Researcher: The target is the Vibrio [ribosomal protein bS18]-alanine N-acetyltransferase, or possibly one domain of it: MLLKITPLKQVHLEEVFAIETQAHTHPWSFSLLENINGRGACHKVLINEDEKVVGYFYAQNILGEVTLLNIAVEPKLHGHGYGKFLIESFLEMCASDKVESAWLEVRASNHKAYRLYDAVGFNEVDRRRDYYPTEDGKEDAIIMSYLFV

Our starting minibinder, the first incumbent, has 71 residues: SEKEEAKEILLDIKDAAEFRKQIKRQQGPDTEAFEEAEEEIKELQRKVERGEFDFEEAKALVKALAPFTVQ

Structure prediction before any mutation:
Amino acid sequence: MLLKITPLKQVHLEEVFAIETQAHTHPWSFSLLENINGRGACHKVLINEDEKVVGYFYAQNILGEVTLLNIAVEPKLHGHGYGKFLIESFLEMCASDKVESAWLEVRASNHKAYRLYDAVGFNEVDRRRDYYPTEDGKEDAIIMSYLFV
Amino acid sequence: SEKEEAKEILLDIKDAAEFRKQIKRQQGPDTEAFEEAEEEIKELQRKVERGEFDFEEAKALVKALAPFTVQ
């Protein structure tokens, strides 16, 4: 299957919203997702051969410091390597743009995402103890970074 | 000019911080860190107006905002 990474635009938002609500435990609202023209925005969609959105990421580049704000893959495609492809595409974009560092924050309970980020070269640099409320208490936020040389 | 570049960087930081603040409001975490960031942005703005802008100081603020949100 041929996949392309392209800028996230208004035309993609309905498909992005459909994925967001199914892929995440704590999905963004549509009003957050439609905020695509901010300063430093480098948001992208992953498009298949049929021009369908199968994944996306939201990111901001400020002064060569890039933050990954959201990332998702179509749930029907989970377990087929699309998540790895998408995070690798994000890192390739950063390297091409001569970014100094990439940053992300992940819930401690999201072991799958943590292991994926670790596997592609992100390093844990901090934890914010008891940062996110949960049903029965609180959980840590894990801060990870990738340093480009 | 350097003063005009400093103003553009300040606008980039303010816009990014506002978007990240809106994300945080929907995620439910403590917003105290954003109140502190807002004060630092105000101080940076005052320094820009006085011609005292420092790129390393601006980068430090961006890094303090970077570790910020969900998946």

Where does it sit?

Modeller: On a site that includes the target's hydrophobic Trp28, Leu32 and Ile62, its aromatic pair Tyr131 and Tyr132, and its charged Arg39 and Glu105. Every structure and binding outcome here is computed rather than measured.

Researcher: The binder's loop residue Phe68 grazes target Glu105. Would swapping the incumbent for Phe68His improve our hit?

Modeller: No, the prediction is a lateral change. Histidine makes the same marginal contact, and Phe68 stays.

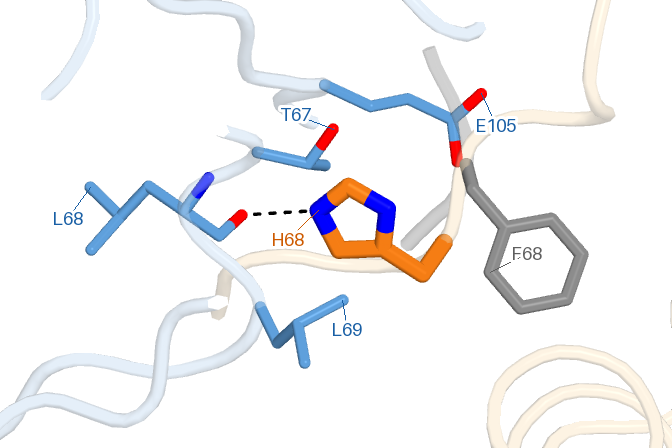
Phe68His near target Leu69 and Glu105, with the old side chain gray, the new one orange and target residues blue. Each close-up shows one of several predicted models, with close polar atoms joined by dashes; the text follows the consensus of the predictions, so the two can differ.

Researcher: In helix 1, Asp12 touches target Ile62 and salt-bridges Arg39; in helix 3, Ala58 brushes target Leu63. Would Asp12Met with Ala58Met bind weaker or stronger?

Modeller: Weaker, by prediction. Met12 keeps the packing, while Met58 finds no steady contact. Losing position 12's salt bridge may be the cost, even though binder Asp15 gains one.

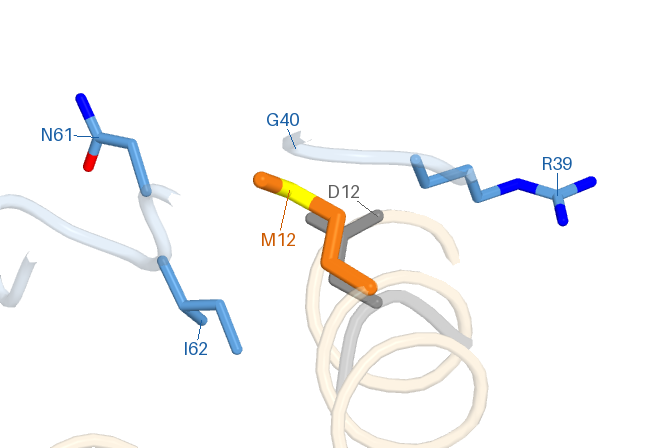
Asp12Met beside target Arg39 and Ile62.

Researcher: Ile23 in helix 1 rests on target Trp28 and Leu32, and Val62 in helix 3 on target Ile62 and Glu65. Does Ile23Thr with Val62Leu outperform the incumbent?

Modeller: No, it is predicted to underperform badly. Thr23 keeps both partners, and Leu62 trades target Glu65 for Leu63. Polarity on a hydrophobic patch or extra bulk at position 62 could be responsible.

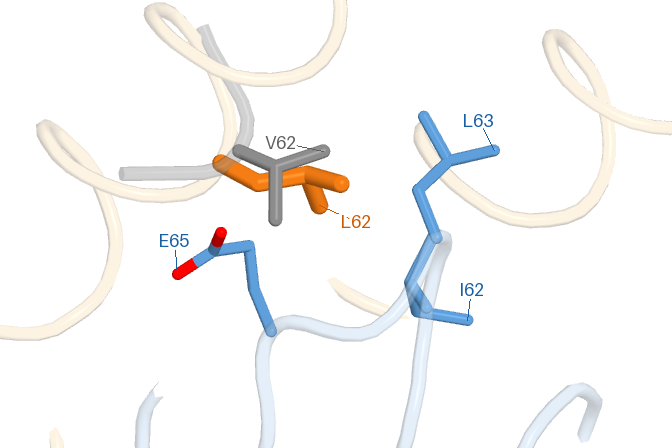
Val62Leu beside target Ile62, Leu63 and Glu65.

Researcher: Helix 1's Leu11 lies against target Arg39, and Ala16 against target Ile62. True or false: Leu11Thr with Ala16Leu changes binding very little.

Modeller: False; modelled binding deteriorates. Both keep their partners, while binder Gln71 loses its hydrogen bond to target His24. The contacts offer no clear explanation.

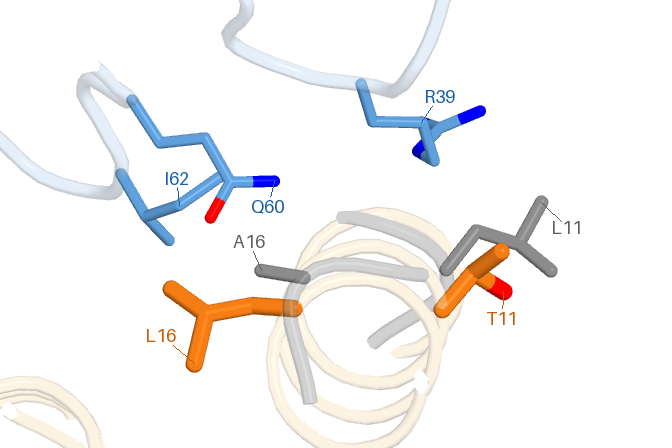
Ala16Leu and Leu11Thr near target Arg39, Gln60 and Ile62.

Researcher: Arg20 in helix 1 hydrogen-bonds to target Gln60 and Thr67, and Phe68 skims target Glu105. Is Arg20Gln with Phe68Lys deleterious?

Modeller: No, it is computed to be neutral. Gln20 keeps the Gln60 bond and meets target Leu69, while Lys68 grazes target Arg128. New packing may offset the lost Thr67 bond.

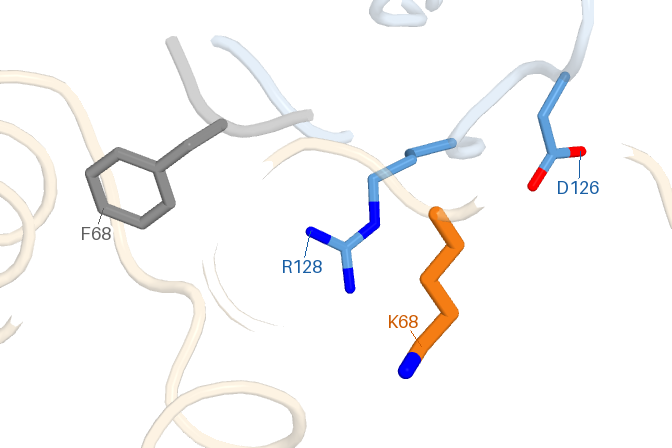
Phe68Lys near target Asp126 and Arg128, with the old binder laid onto the new pose.

Researcher: In the binder's tail, Pro67 touches target Ile143, and Gln71 hydrogen-bonds to target His24. Would switching to Pro67Arg with Gln71Met be an improvement?

Modeller: No, a sideways move is expected. Arg67 keeps Ile143 and adds a salt bridge to target Asp126, but Met71 gives up His24 for glancing contacts. The effects may cancel.

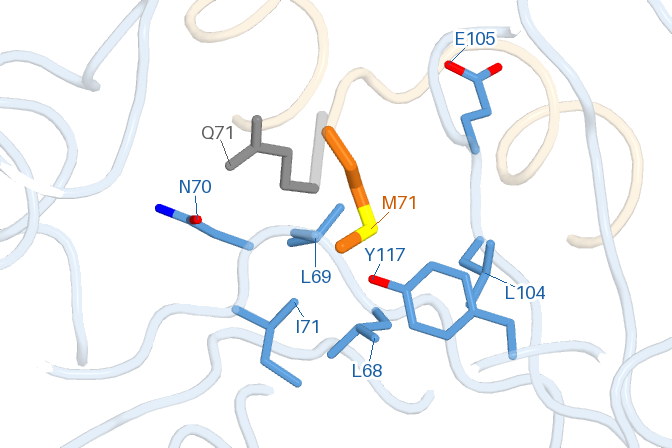
Gln71Met near target Leu69, Asn70 and Glu105.

Researcher: Helix 1's Phe19 nestles among target Trp28, Leu32, Asn35 and Leu69. Would the Phe19Leu mutant bind weaker or stronger?

Modeller: Probably neither; the predictions are roughly equal. The smaller leucine makes only light contact, but binder Lys59 gains bonds to target Leu63 and Glu65, perhaps compensating.

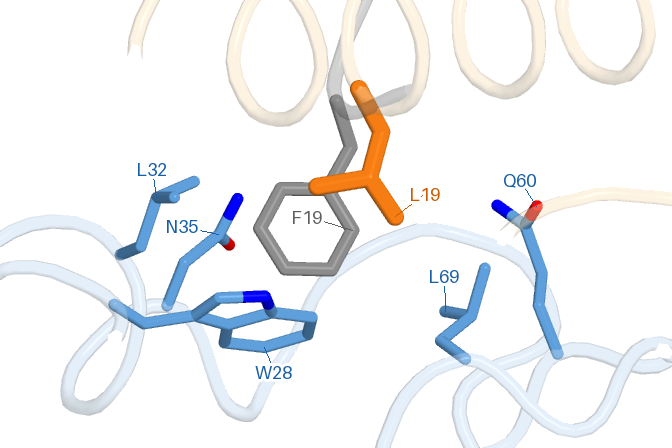
Phe19Leu among target Trp28, Leu32, Asn35 and Leu69.

Researcher: Back to Pro67, against target Ile143: does Pro67Gln outperform the incumbent?

Modeller: No, they are predicted to perform alike. Gln67 adds packing with target Trp103 and a backbone hydrogen bond to target Arg128, so extra contacts need not bring a gain.

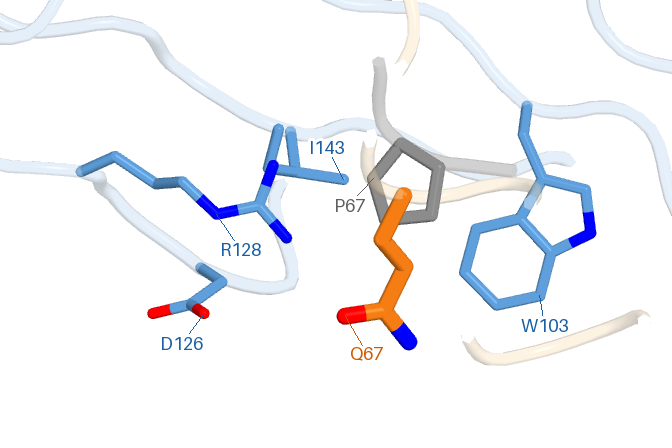
Pro67Gln near target Trp103, Arg128 and Ile143.

Researcher: Ile23 covers target Trp28 and Leu32, while Gln26, further along helix 1, touches Leu32 and hydrogen-bonds to target Ser29. True or false: Ile23Gly with Gln26Leu makes little difference.

Modeller: False; predicted binding deteriorates. Gly23 hardly reaches its partners, and Leu26 meets Trp28 but loses the Ser29 bonds. Either loss could matter, as could glycine's tendency to loosen helices.

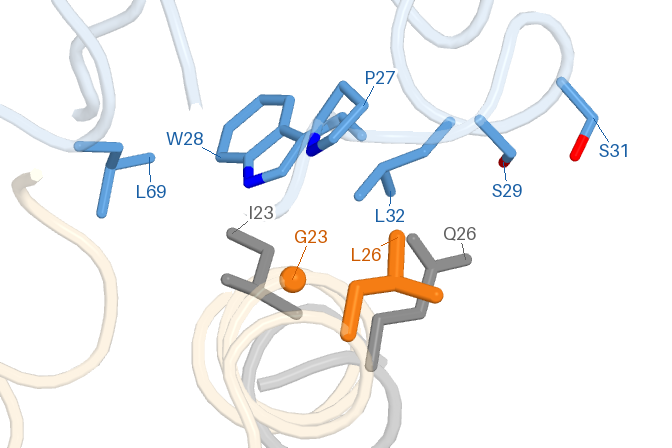
Gln26Leu and Ile23Gly near target Trp28, Ser29 and Leu32.

Researcher: Pro29, in the loop after helix 1, sits against target Tyr131 and Tyr132. Is Pro29Ile deleterious?

Modeller: No, it is predicted to be advantageous, and this mutant replaces the starting design as incumbent. Ile29 meets the same tyrosines, and binder Gln26 gains packing with target Ser29. A branched hydrophobic side chain may cover the rings better, or removing proline may relax the loop.

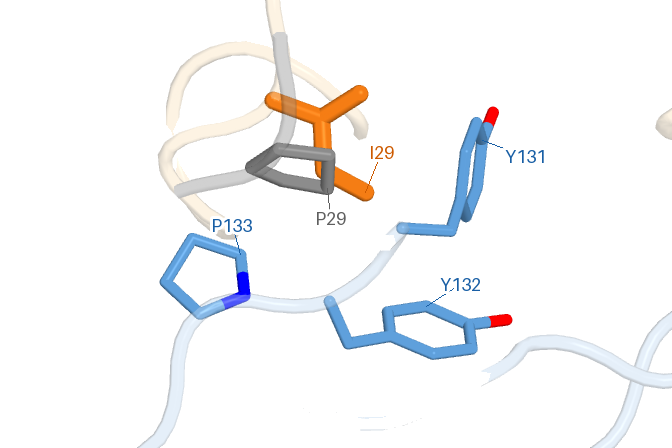
Pro29Ile beside target Tyr131, Tyr132 and Pro133.

Researcher: Ile9 in helix 1 leans on target Leu63. Would adopting Ile9Ala improve our hit?

Modeller: No, the modelled change is lateral. Alanine still reaches Leu63, suggesting that bulk matters little here. Ile9 stays.

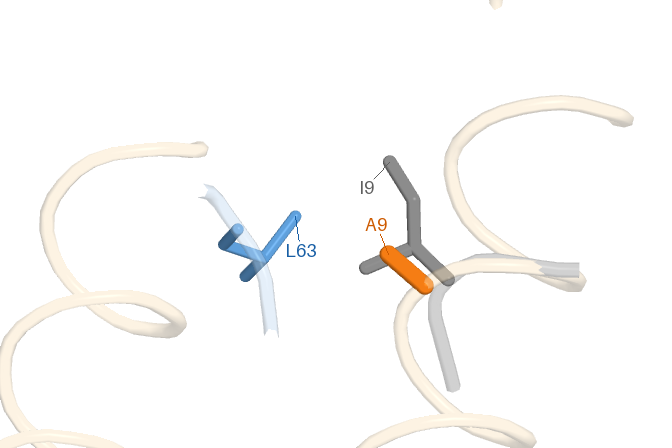
Ile9Ala beside target Leu63.

Researcher: Gln26 now contacts target Trp28 and Leu32 and hydrogen-bonds to Ser29; the tail's Thr69 has a backbone hydrogen bond to target Arg128. Would Gln26Glu with Thr69Gly bind weaker or stronger?

Modeller: Stronger, by prediction, so both mutations join the incumbent. Glu26 keeps Leu32 and a Ser29 bond, Gly69's backbone bonds to target Glu105, and binder Phe68 settles against target Thr67. Glycine's flexibility may help seat the tail, but neither mutation can be credited alone.

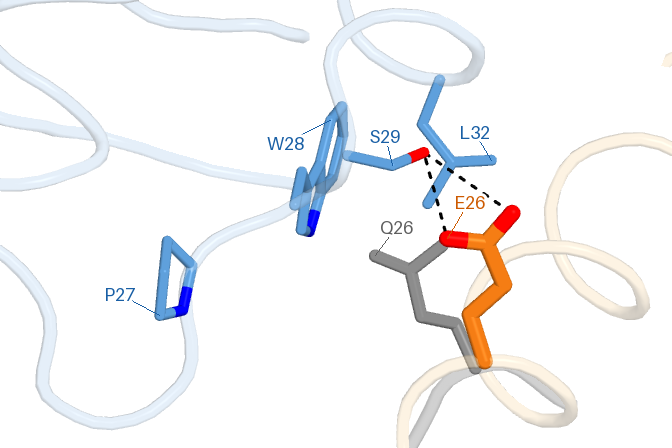
Gln26Glu near target Trp28, Ser29 and Leu32.

Researcher: Asp12 touches target Ile62 and salt-bridges Arg39, whose backbone hydrogen-bonds to helix 1's Asp15. Does Asp12Ser with Asp15Glu outperform the incumbent?

Modeller: No, their computed binding is similar. Ser12 loses Ile62 and the salt bridge, while Glu15 forms its own bridge and keeps the backbone bond, possibly compensating.

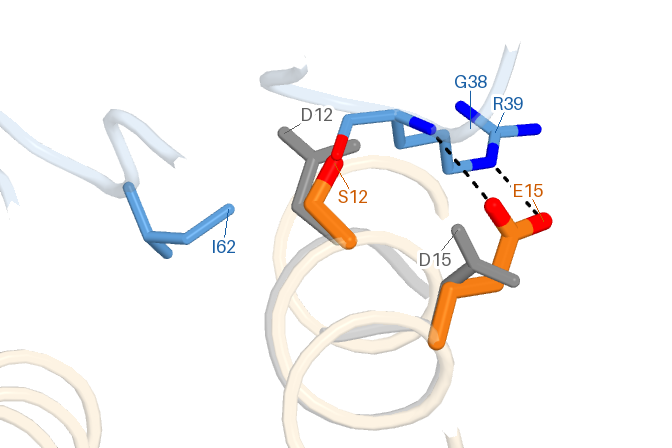
Asp15Glu and Asp12Ser near target Gly38, Arg39 and Ile62.

Researcher: Gln27 in helix 1 only skirts target His26, Trp28 and Pro133. True or false: Gln27Leu changes binding very little.

Modeller: False; binding is expected to deteriorate. Leu27 lies against His26 and Trp28, but binder Phe19 loses target Leu32 and binder Phe68 loses target Thr67. The local gain may disturb the wider fit.

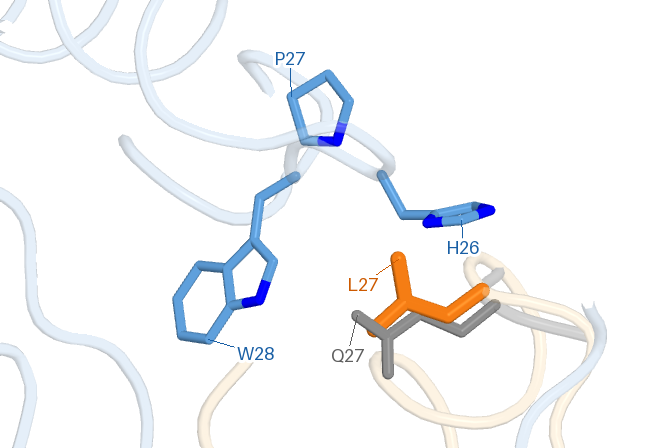
Gln27Leu beside target His26, Pro27 and Trp28.

Researcher: Helix 1's Glu5 has no stable partner, while Asp15 holds the backbone of target Arg39. Is Glu5Lys with Asp15Glu deleterious?

Modeller: No, it is neutral in the predictions. Lys5 also lacks a partner, and Glu15's added salt bridge to Arg39 seems to bring little, perhaps because binder Glu8 and Asp12 already pair with that charge.

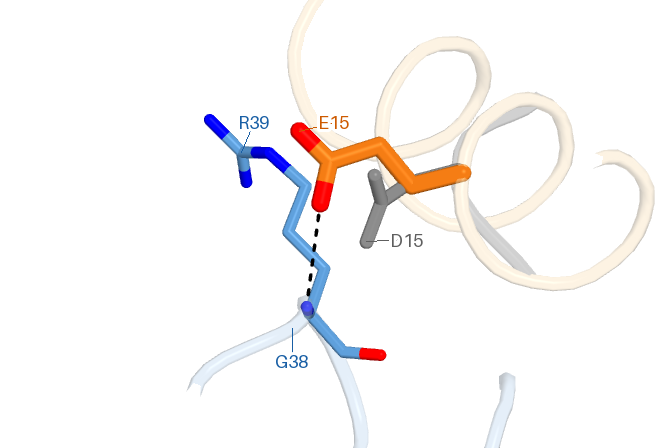
Asp15Glu beside target Gly38 and Arg39.

Researcher: Asp12 engages target Arg39 and Ile62, and Pro67 now rests on target Trp103 and Ile143. Would trading the incumbent for Asp12Ser with Pro67Lys help?

Modeller: No, a setback is predicted. Both keep their packing, but Ser12 loses the salt bridge, and binder Asp15 gains one while losing its bond to Arg39's backbone. A poorer hold on Arg39, without Glu15 to compensate, is plausible, though Lys67 may contribute.

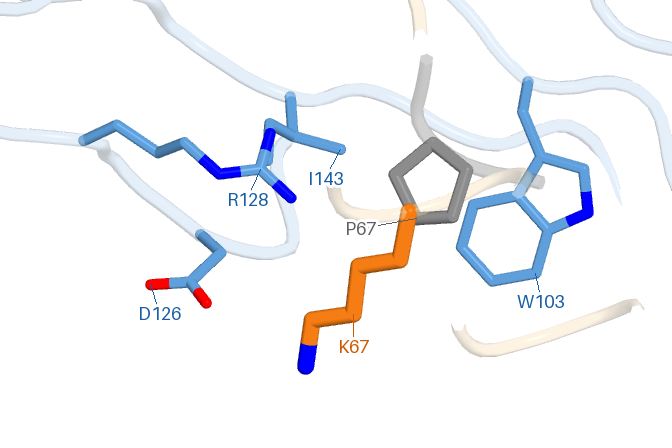
Pro67Lys near target Trp103, Asp126 and Ile143.

Researcher: Which design is best overall?

Modeller: The one carrying Gln26Glu, Pro29Ile and Thr69Gly, which has a confidently modelled interface and is predicted to bind far better than the start: SEKEEAKEILLDIKDAAEFRKQIKREQGIDTEAFEEAEEEIKELQRKVERGEFDFEEAKALVKALAPFGVQ

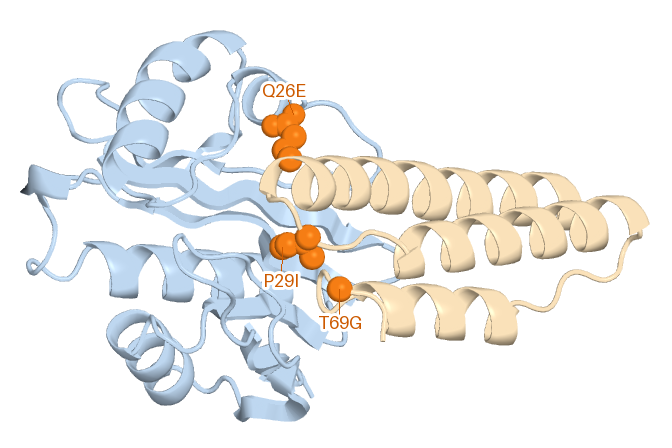
The final complex, with the target pale blue, the binder pale orange and the changed side chains as orange spheres.

Researcher: What does this target want from a binder?

Modeller: The predictions favor hydrophobic packing bordered by polar bonds. Binder Ile29 covers target Tyr131 and Tyr132, while binder Phe19 and Ile23 cover target Trp28 and Leu32, with leucine tolerated at 19. Acidic side chains at binder positions 8, 12 and 15 surround target Arg39. Binder Arg20 bonds to target Gln60, Lys24 to target Glu105, and Lys59 to target Glu65 and Glu100. Glu26, bonded to target Ser29, and a flexible Gly69 are favored as a pair.

They disfavor leucine at binder position 27. They also caution against a small or polar residue at 23, more bulk at 16 or 62, and removing Asp12's charge without Glu15, although each of those warnings comes from paired mutations.